# Holding the Edge of RaiA: A Lecture in Questions

Our target is the ribosome-associated translation inhibitor RaiA from Actinophytocola sp., a member of a bacterial family that settles on ribosomes and restrains protein synthesis. Our binder is a minibinder of 66 residues.

Target sequence: MRTRPTITLPVPRIVVRGEFGVDVAELVTRKLAPVARHAHVPLLDMHVRLTRHENLAGGRPVIVEVTLDVNGRQVRAEADAHGARDALDRVVDRLVRQLDSPPDPRRRRAGGRR

Starting binder sequence: SEELKRVVKELEEAKEKQGADVDVPPFIVEINGKTLYGIIYQGESVRFEEIEDYIKYIRMVIRELQ

Predicted starting complex, target first:
Amino acid sequence: MRTRPTITLPVPRIVVRGEFGVDVAELVTRKLAPVARHAHVPLLDMHVRLTRHENLAGGRPVIVEVTLDVNGRQVRAEADAHGARDALDRVVDRLVRQLDSPPDPRRRRAGGRR
Amino acid sequence: SEELKRVVKELEEAKEKQGADVDVPPFIVEINGKTLYGIIYQGESVRFEEIEDYIKYIRMVIRELQ
């Protein structure tokens, strides 16, 4: 069965700072493409920032920040890692969890008695 | 631009008609202050410095998908 998604695929706007391997824009684009399937409402905009710090002793030099405009509301996630793929995977996980969250916390009642 | 938004919407519509396995994602990237307009087609990343060339390329991709 083919799901008919809302045709609201924004062109991601990617800002790269620091040195990355070839095709980092392609990696970003491919990793973030599935996020649109979890929006369930129009995804109006997608901004991505990748930064690599050069003088980070023993740390996680790659930071990925993603901001989405989901039907007029801002959804944001960030992560750091040793490499871009791992940082992107972590950001995608965080974005998907935010997009899949229950829409109304008041409906999540503990202790119902019926 | 408005024309880019319209062309991207047409691309999305063409992809939907082709089915679920069409992998043609557009993107815009800024590296060292320079903006490039990109798209992946047939496994290759193609990038343009000028938005008019980008739009022309996307229109060609749409024709090939029809």

## How the starting design sits

The binder lays its first strand, P25 to I31, beside the target's strand R13 to V16. Binder I28 and E30 pair with that strand backbone to backbone, I28 with P12 and I14, E30 with I14 and V16. Around this seam, side chains fill in: P26 and I28 meet the target's V11, F27 sits between P12 and A25, V29 touches I14 and A25, and I31 covers V16. From the first helix, V8 also reaches V11. Further out, binder I40 rests on the target's E26, while two salt bridges join binder D23 to target R30 and binder R47 to target D23.

Structures and outcomes alike are computed: a prediction model judges each interface, and nothing here is measured. Each mutant is compared with the parent, the best design so far, and replaces it only if its predicted binding is better.

## The first strand and its surroundings

Q: Could you be kind and say whether, after the swaps E12Q, I28D and N32A, the binder attaches to the target better than before?

A: No, it is predicted to attach far less well. In the parent, I28 sits mid-strand against the target's V11 and R13, while E12 and N32 only graze T8 and V16. The model cannot place this mutant with confidence, so its new contacts are unknown. A likely reason is that D28 puts a charge where an oily side chain met V11, though the three swaps came together.

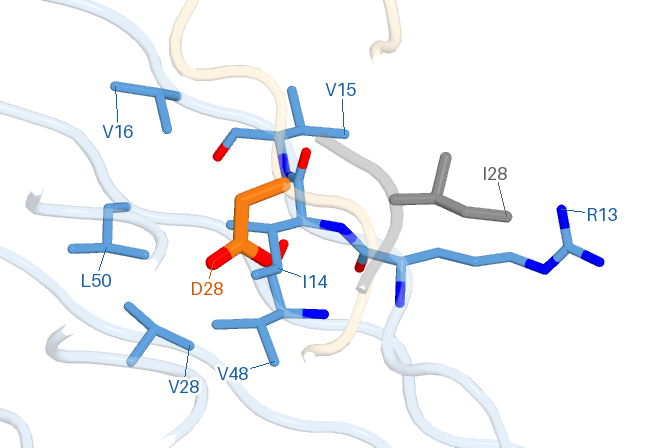
Close-up of I28D, laid onto the parent's pose, with the old side chain gray, the new one orange, and target residues including R13, I14 and V15 blue. In every panel, a dashed line is a polar contact in that particular model; the discussion ignores those that don't recur across predictions.

Q: What is the expected binding outcome of A20S, I40V and S45A together, relative to the parent?

A: Likely impaired. Loop residue 20 reaches nothing on the target before or after. On the second strand, V40 still rests on E26, as I40 did. On the third, S45 brushed E26 and A45 loses even that. Perhaps the smaller, less polar side chains give the target's E26 less to hold, but no single swap can be blamed.

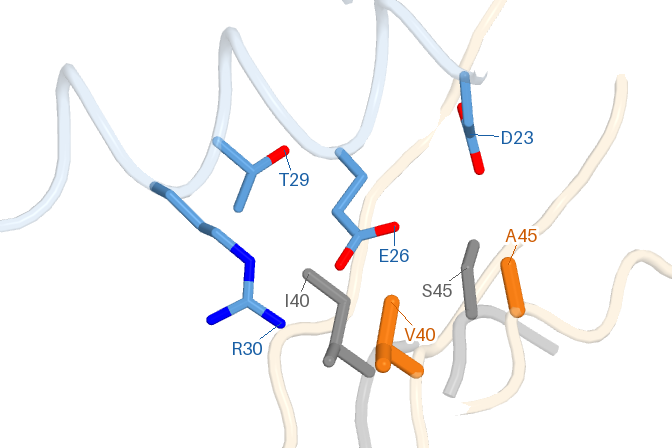
Close-up of I40V and S45A, with target residues D23, E26, T29 and R30.

Q: What's the verdict on V8G, I28V and S45N?

A: Unfavourable, with much weaker predicted binding. G8, on the first helix, has no side chain to offer V11. V28 keeps its backbone pairing with P12 and I14 but no longer fills the space by V11 and R13, plausibly because valine is shorter than isoleucine. N45 gains a hydrogen bond to the target's D23, and binder L4 now reaches V11, while E30 lets go of V15. The gains evidently do not compensate.

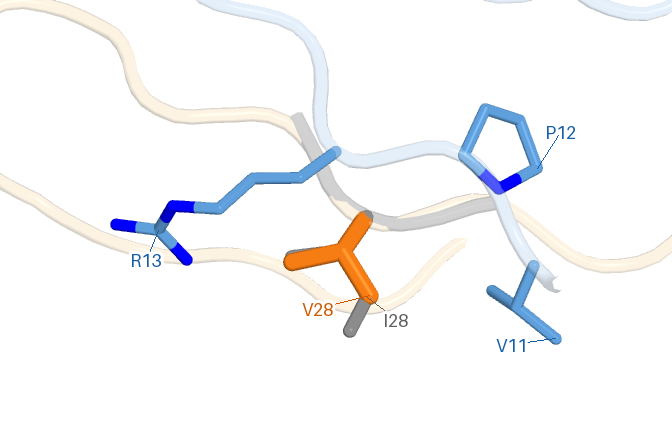
Close-up of I28V, with target residues V11, P12 and R13.

## Position 30 and the helices nearby

Q: Is E30L something I'd regret ordering, binding-wise?

A: Probably; predicted binding gets worse. Residue 30 pairs through its backbone with the target's I14 and V16 and lays its side chain against V15. L30 does all of this too, so the contacts don't account for the drop. The swap does remove a negative charge, which may have suited this spot.

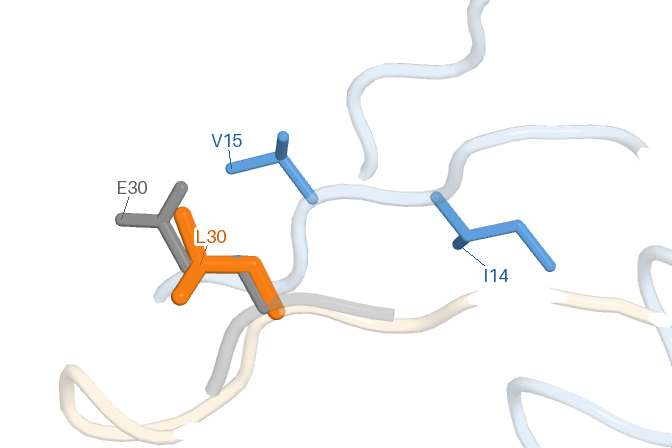
Close-up of E30L, with target residues I14 and V15.

Q: Is the Y54H mutant a poorer binder of the target than the parent?

A: Yes, a poorer binder, by prediction. Y54, on the second helix, just brushes the target's V11, and H54 does not reach the target at all. Two neighbours loosen as well: P26 leaves V11 and E30 leaves V15. Histidine is smaller and more polar than tyrosine, so it may simply offer less to an oily valine.

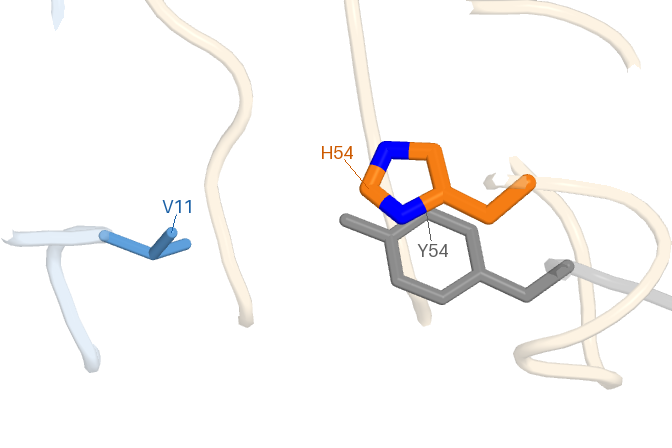
Close-up of Y54H, with target residue V11.

Q: Should I prioritize E30M when choosing which binders to make?

A: No, deprioritize it; predicted binding falls. M30 keeps the strand pairing with I14 and V16, which belongs to the backbone, but its side chain no longer rests on V15. Methionine is oily and flexible, and it lacks glutamate's charge; losing that charge may be part of the cost.

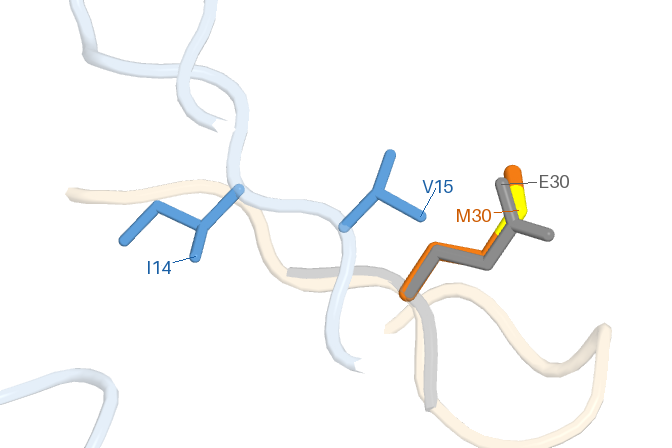
Close-up of E30M, with target residues I14 and V15.

Q: Does the binder attach better than before after E12K, I40L and G43N?

A: No, it is predicted to attach less well. On the first helix, K12 settles against the target's T8, which E12 merely grazed. L40 keeps its place on E26, and the loop residue 43 touches nothing either way. On paper the contacts are slightly fuller, so they don't explain the loss, and the trio hides which swap matters.

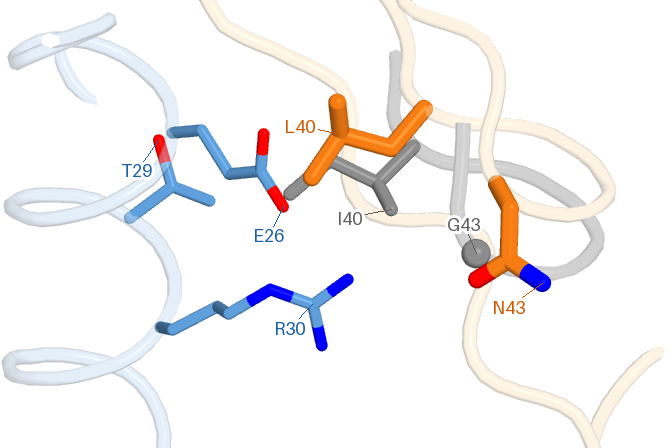
Close-up of I40L and G43N, with target residues E26, T29 and R30.

Q: What should we expect of E30K relative to the parent?

A: Binding that is likely much impaired. This is a lone swap, so the effect belongs to it. The parent's E30 pairs with I14 and V16 and lies on V15; for K30 the model offers no pose it trusts, so we cannot say which contacts survive. The swap turns a negative charge into a positive one, which is probably what this spot tolerates poorly.

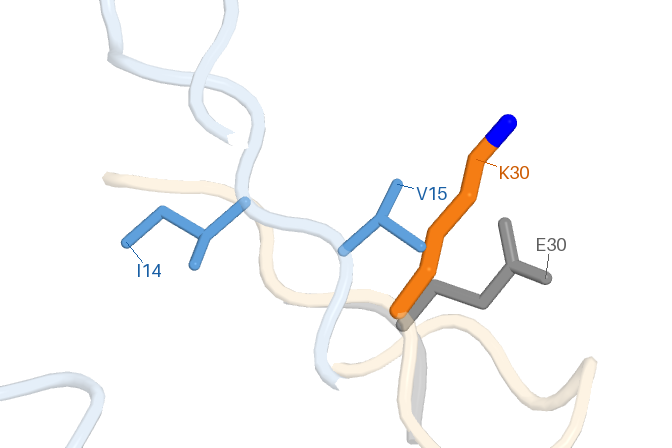
Close-up of E30K, laid onto the parent's pose, with target residues I14 and V15.

## The loop and the strand's opening residues

Q: What's the verdict on D23W, P25I and F27G?

A: Unfavourable, with far weaker predicted binding. Three working residues change at once: binder D23 held a salt bridge with the target's R30, P25 lay on T29, and F27 filled the space between P12 and A25. The mutant has no reliable pose. W23 cannot carry the charge that met R30, and G27 has no aromatic ring to offer, so either loss could contribute.

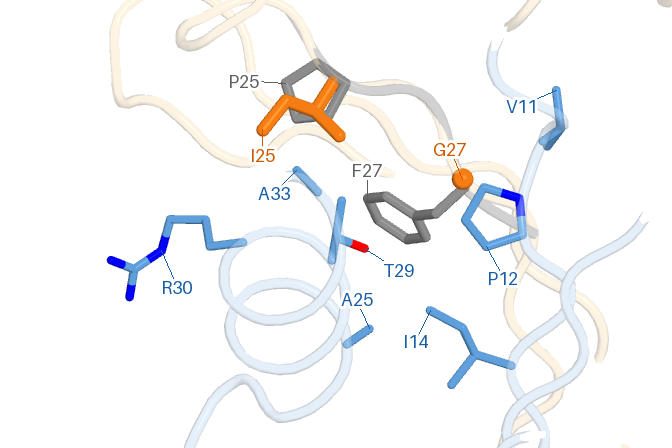
Close-up of P25I and F27G, with target residues including P12, A25 and T29.

Q: Would I regret ordering A20V, binding-wise?

A: Not really; predicted binding is about unchanged, and the parent stays. Residue 20 sits in the loop after the first helix and has no lasting contact with the target as alanine or as valine. Elsewhere, binder R47 exchanges its salt bridge with the target's D23 for a hydrogen bond to the backbone of V22. A position facing away from the target would be expected to matter little.

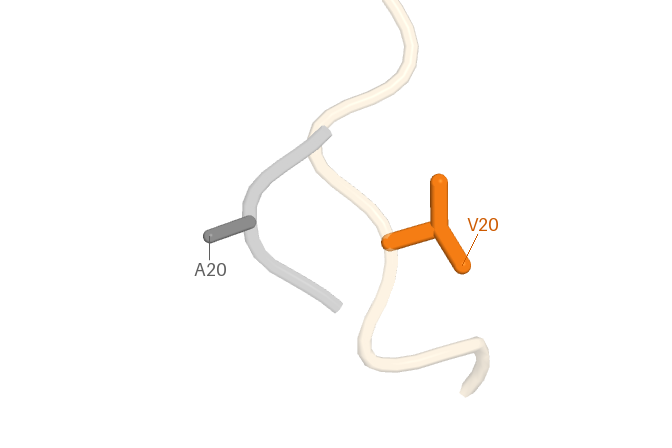
Close-up of A20V, with the old binder laid onto the new pose and no target residue close enough to be drawn.

Q: Is the mutant with P26N, I28W and R47H a poorer binder than the parent?

A: Yes, a much poorer one, by prediction. P26 and I28 both met the target's V11, and R47 bridged to its D23. The model is unsure where this mutant sits. Tryptophan is far bulkier than isoleucine and may not fit beside V11 and R13, but N26 and H47 could share the blame.

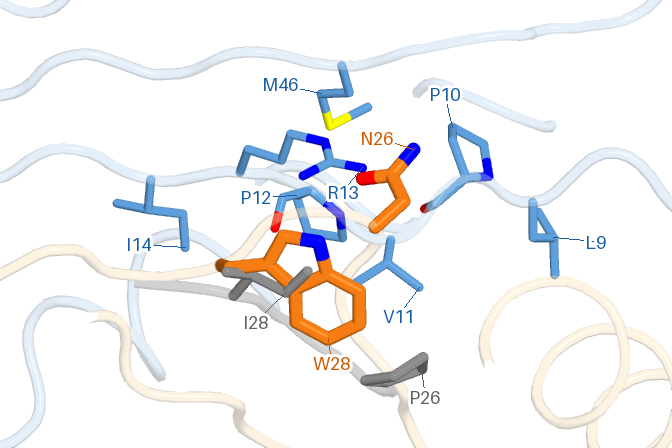
Close-up of P26N and I28W, laid onto the parent's pose, with target residues including V11, P12 and R13.

Q: Should E12L, A20R and I28T be prioritized together?

A: No, deprioritize them; predicted binding falls steeply. E12 only skimmed the target's T8 and A20 touched nothing, whereas I28 was fully engaged with V11, R13 and the backbone of P12 and I14. No trustworthy pose emerges for the mutant. T28 is smaller and more polar than isoleucine, a likely handicap next to V11, though the trio is not separated.

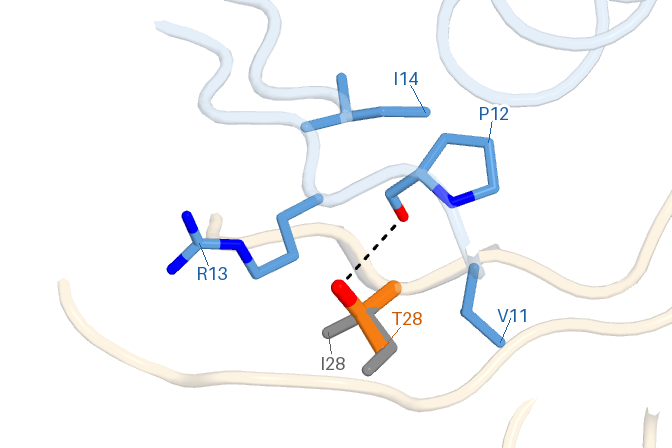
Close-up of I28T, with target residues V11, P12, R13 and I14.

## The middle of the first strand

Q: Could you say whether I28L, alone, helps the binder attach better than before?

A: No, it is predicted to attach far less well, and here the swap stands by itself. L28 still pairs with the backbone of P12 and I14, but its side chain loses both V11 and R13. Leucine is as large and oily as isoleucine, so those traits are not enough. The different branching of the side chain may be what costs the fit.

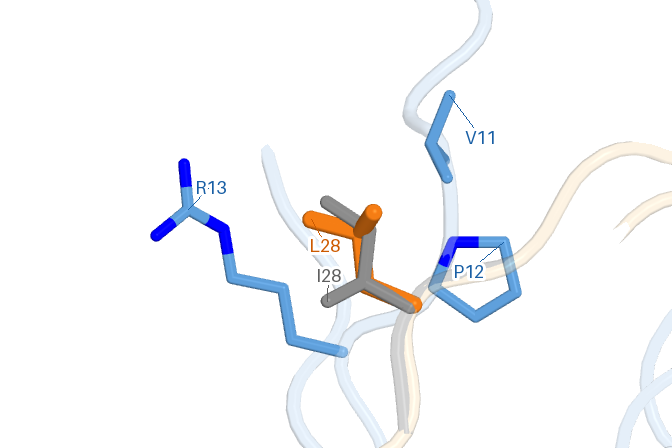
Close-up of I28L, with target residues V11, P12 and R13.

Q: What is the expected outcome of E16V, V29N and E30V relative to the parent?

A: Likely severely impaired. E16, on the first helix, had no target contact to lose. V29 rested on I14 and A25, and E30 on V15, with its backbone paired to I14 and V16. The model gives no dependable pose for the mutant. N29 brings polarity to an oily spot and V30 drops a negative charge; either may hurt, and the result doesn't say which.

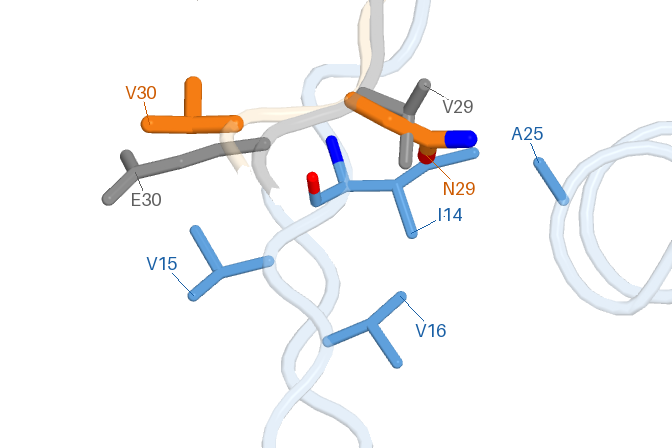
Close-up of V29N and E30V, laid onto the parent's pose, with target residues I14, V15, V16 and A25.

Q: What's the verdict on E16D, I28M and N32Y?

A: Unfavourable, with far weaker predicted binding. M28 retains everything I28 had: V11, R13 and the backbone pairing. D16 now brushes the target's T6, and Y32 gives up the light touch N32 had on V16. Such small changes don't explain so large a drop, and the three swaps cannot be told apart.

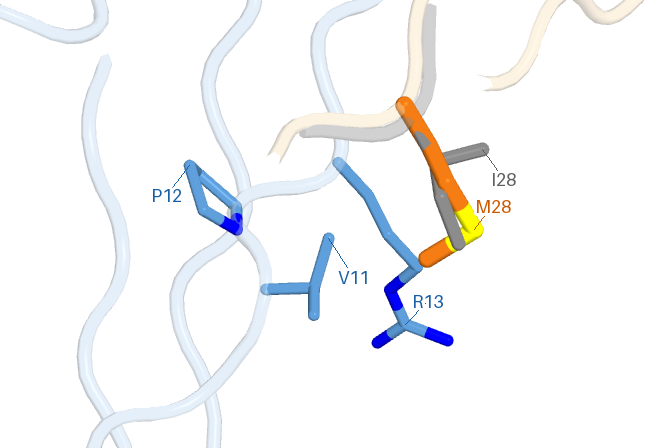
Close-up of I28M, with target residues V11, P12 and R13.

Q: Would E13G, K15N and E30S be an order to regret, binding-wise?

A: Probably; predicted binding gets much worse. Helix residues 13 and 15 touch nothing on the target before or after. S30 keeps its pairing with I14 and V16 and its place on V15, but it is small and uncharged, which may matter. Meanwhile binder D23 loses its salt bridge with the target's R30, and binder V24 moves onto T29.

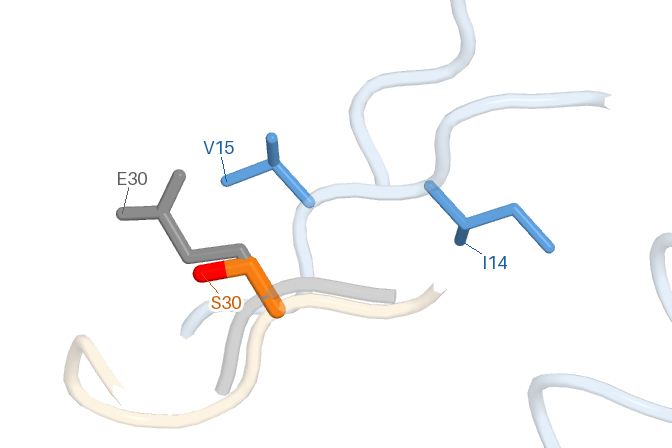
Close-up of E30S, with target residues I14 and V15.

## The first helix and the strand beside it

Q: Is the mutant with E12M, P25N and V29I a poorer binder of the target than the parent?

A: No, it is a better binder, by prediction, and all three swaps carry forward into a new parent. M12 skims the target's L9 instead of T8. N25 still lies on T29. I29 keeps I14 and trades A25 for V16, perhaps helped by its slightly larger oily side chain. Binder I40 also gains T29, while V8 lets go of V11. The credit belongs to the trio, since nothing isolates one swap.

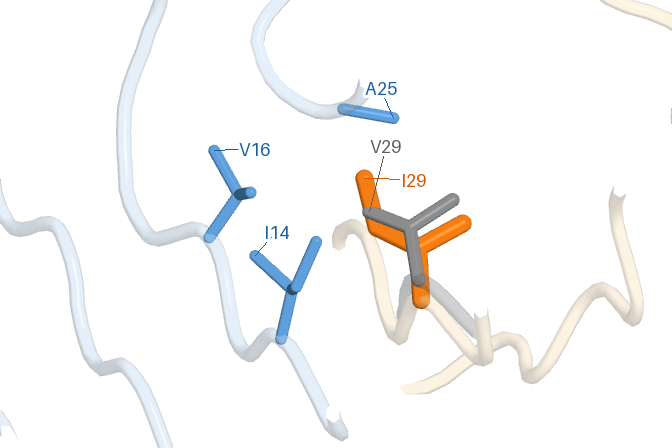
Close-up of V29I, with target residues I14, V16 and A25.

Q: Should I prioritize L4Y, made on this new parent?

A: Yes, prioritize it; predicted binding rises, and Y4 joins the parent. Residue 4 lies near the start of the first helix, and neither leucine nor tyrosine holds the target there. The only listed change is a loss, as I28 lets go of V11. The contacts therefore don't explain the gain, though the swap, being alone, does earn it.

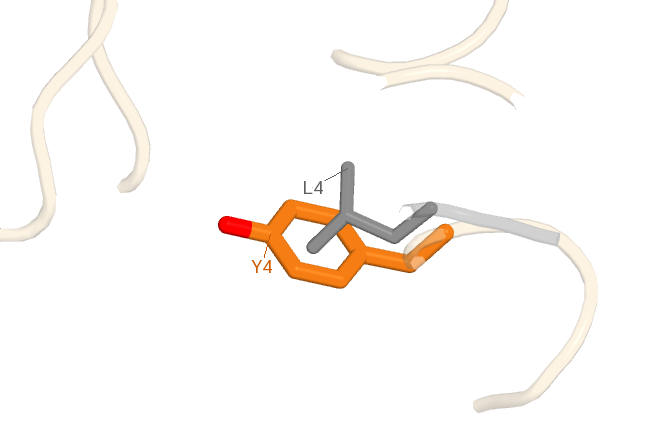
Close-up of L4Y, with no target residue close enough to be drawn.

## The finished interface

The last parent is the best design overall, with E12M, P25N, V29I and L4Y, and its predicted binding is far better than the starting design's. The model is confident of its interface.

Final binder sequence: SEEYKRVVKELMEAKEKQGADVDVNPFIIEINGKTLYGIIYQGESVRFEEIEDYIKYIRMVIRELQ

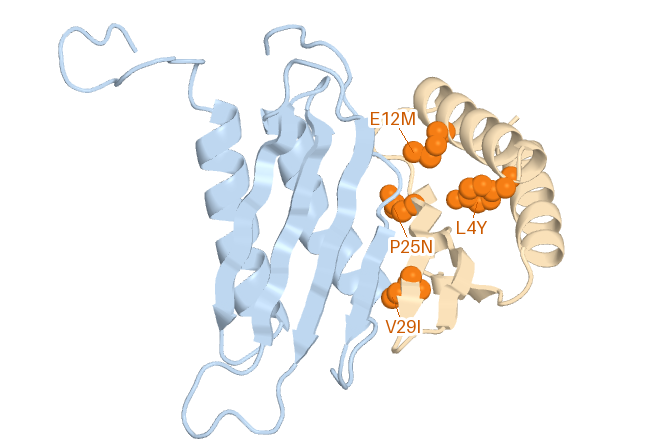
The whole final complex, target pale blue and binder pale orange, with the side chains that differ from the start as orange spheres.

## What this target wants from a binder

The predictions favor a binder whose first strand pairs with the target's edge from P12 to V16. At position 28 they favor isoleucine. Leucine alone costs a great deal, and aspartate, valine, tryptophan, threonine and methionine all appear in much weaker mutants, though always in company. Keeping the backbone pairing is not enough.

At position 30 they favor glutamate. Leucine, methionine and lysine each weaken binding alone, lysine most, and valine and serine appear in poor groups. All of them remove the negative charge, which is the simplest shared explanation, though no contact shows a partner for it.

Position 29 seems to want an oily side chain: isoleucine belongs to an improved trio, asparagine to a failed one. At 25, asparagine sits in that same improved trio and isoleucine in a poor one, which hints that polarity is welcome beside T29. The aromatic F27, between P12 and A25, and P26, against V11, look worth keeping, on evidence from grouped swaps only.

At the rim, the final design keeps I40 on E26 and T29, S45 hydrogen-bonded to the target's D23, and R47 in a salt bridge with that same aspartate. Changes at these three positions appear only in weaker groups, so keeping them is prudent rather than proven. Y54 is better supported, since histidine alone weakens binding.

Away from the target, position 20 accepts valine with little effect, and tyrosine at position 4 helps for reasons the contacts don't reveal. Above all, the predictions advise against disturbing I28 or giving up the charge of E30.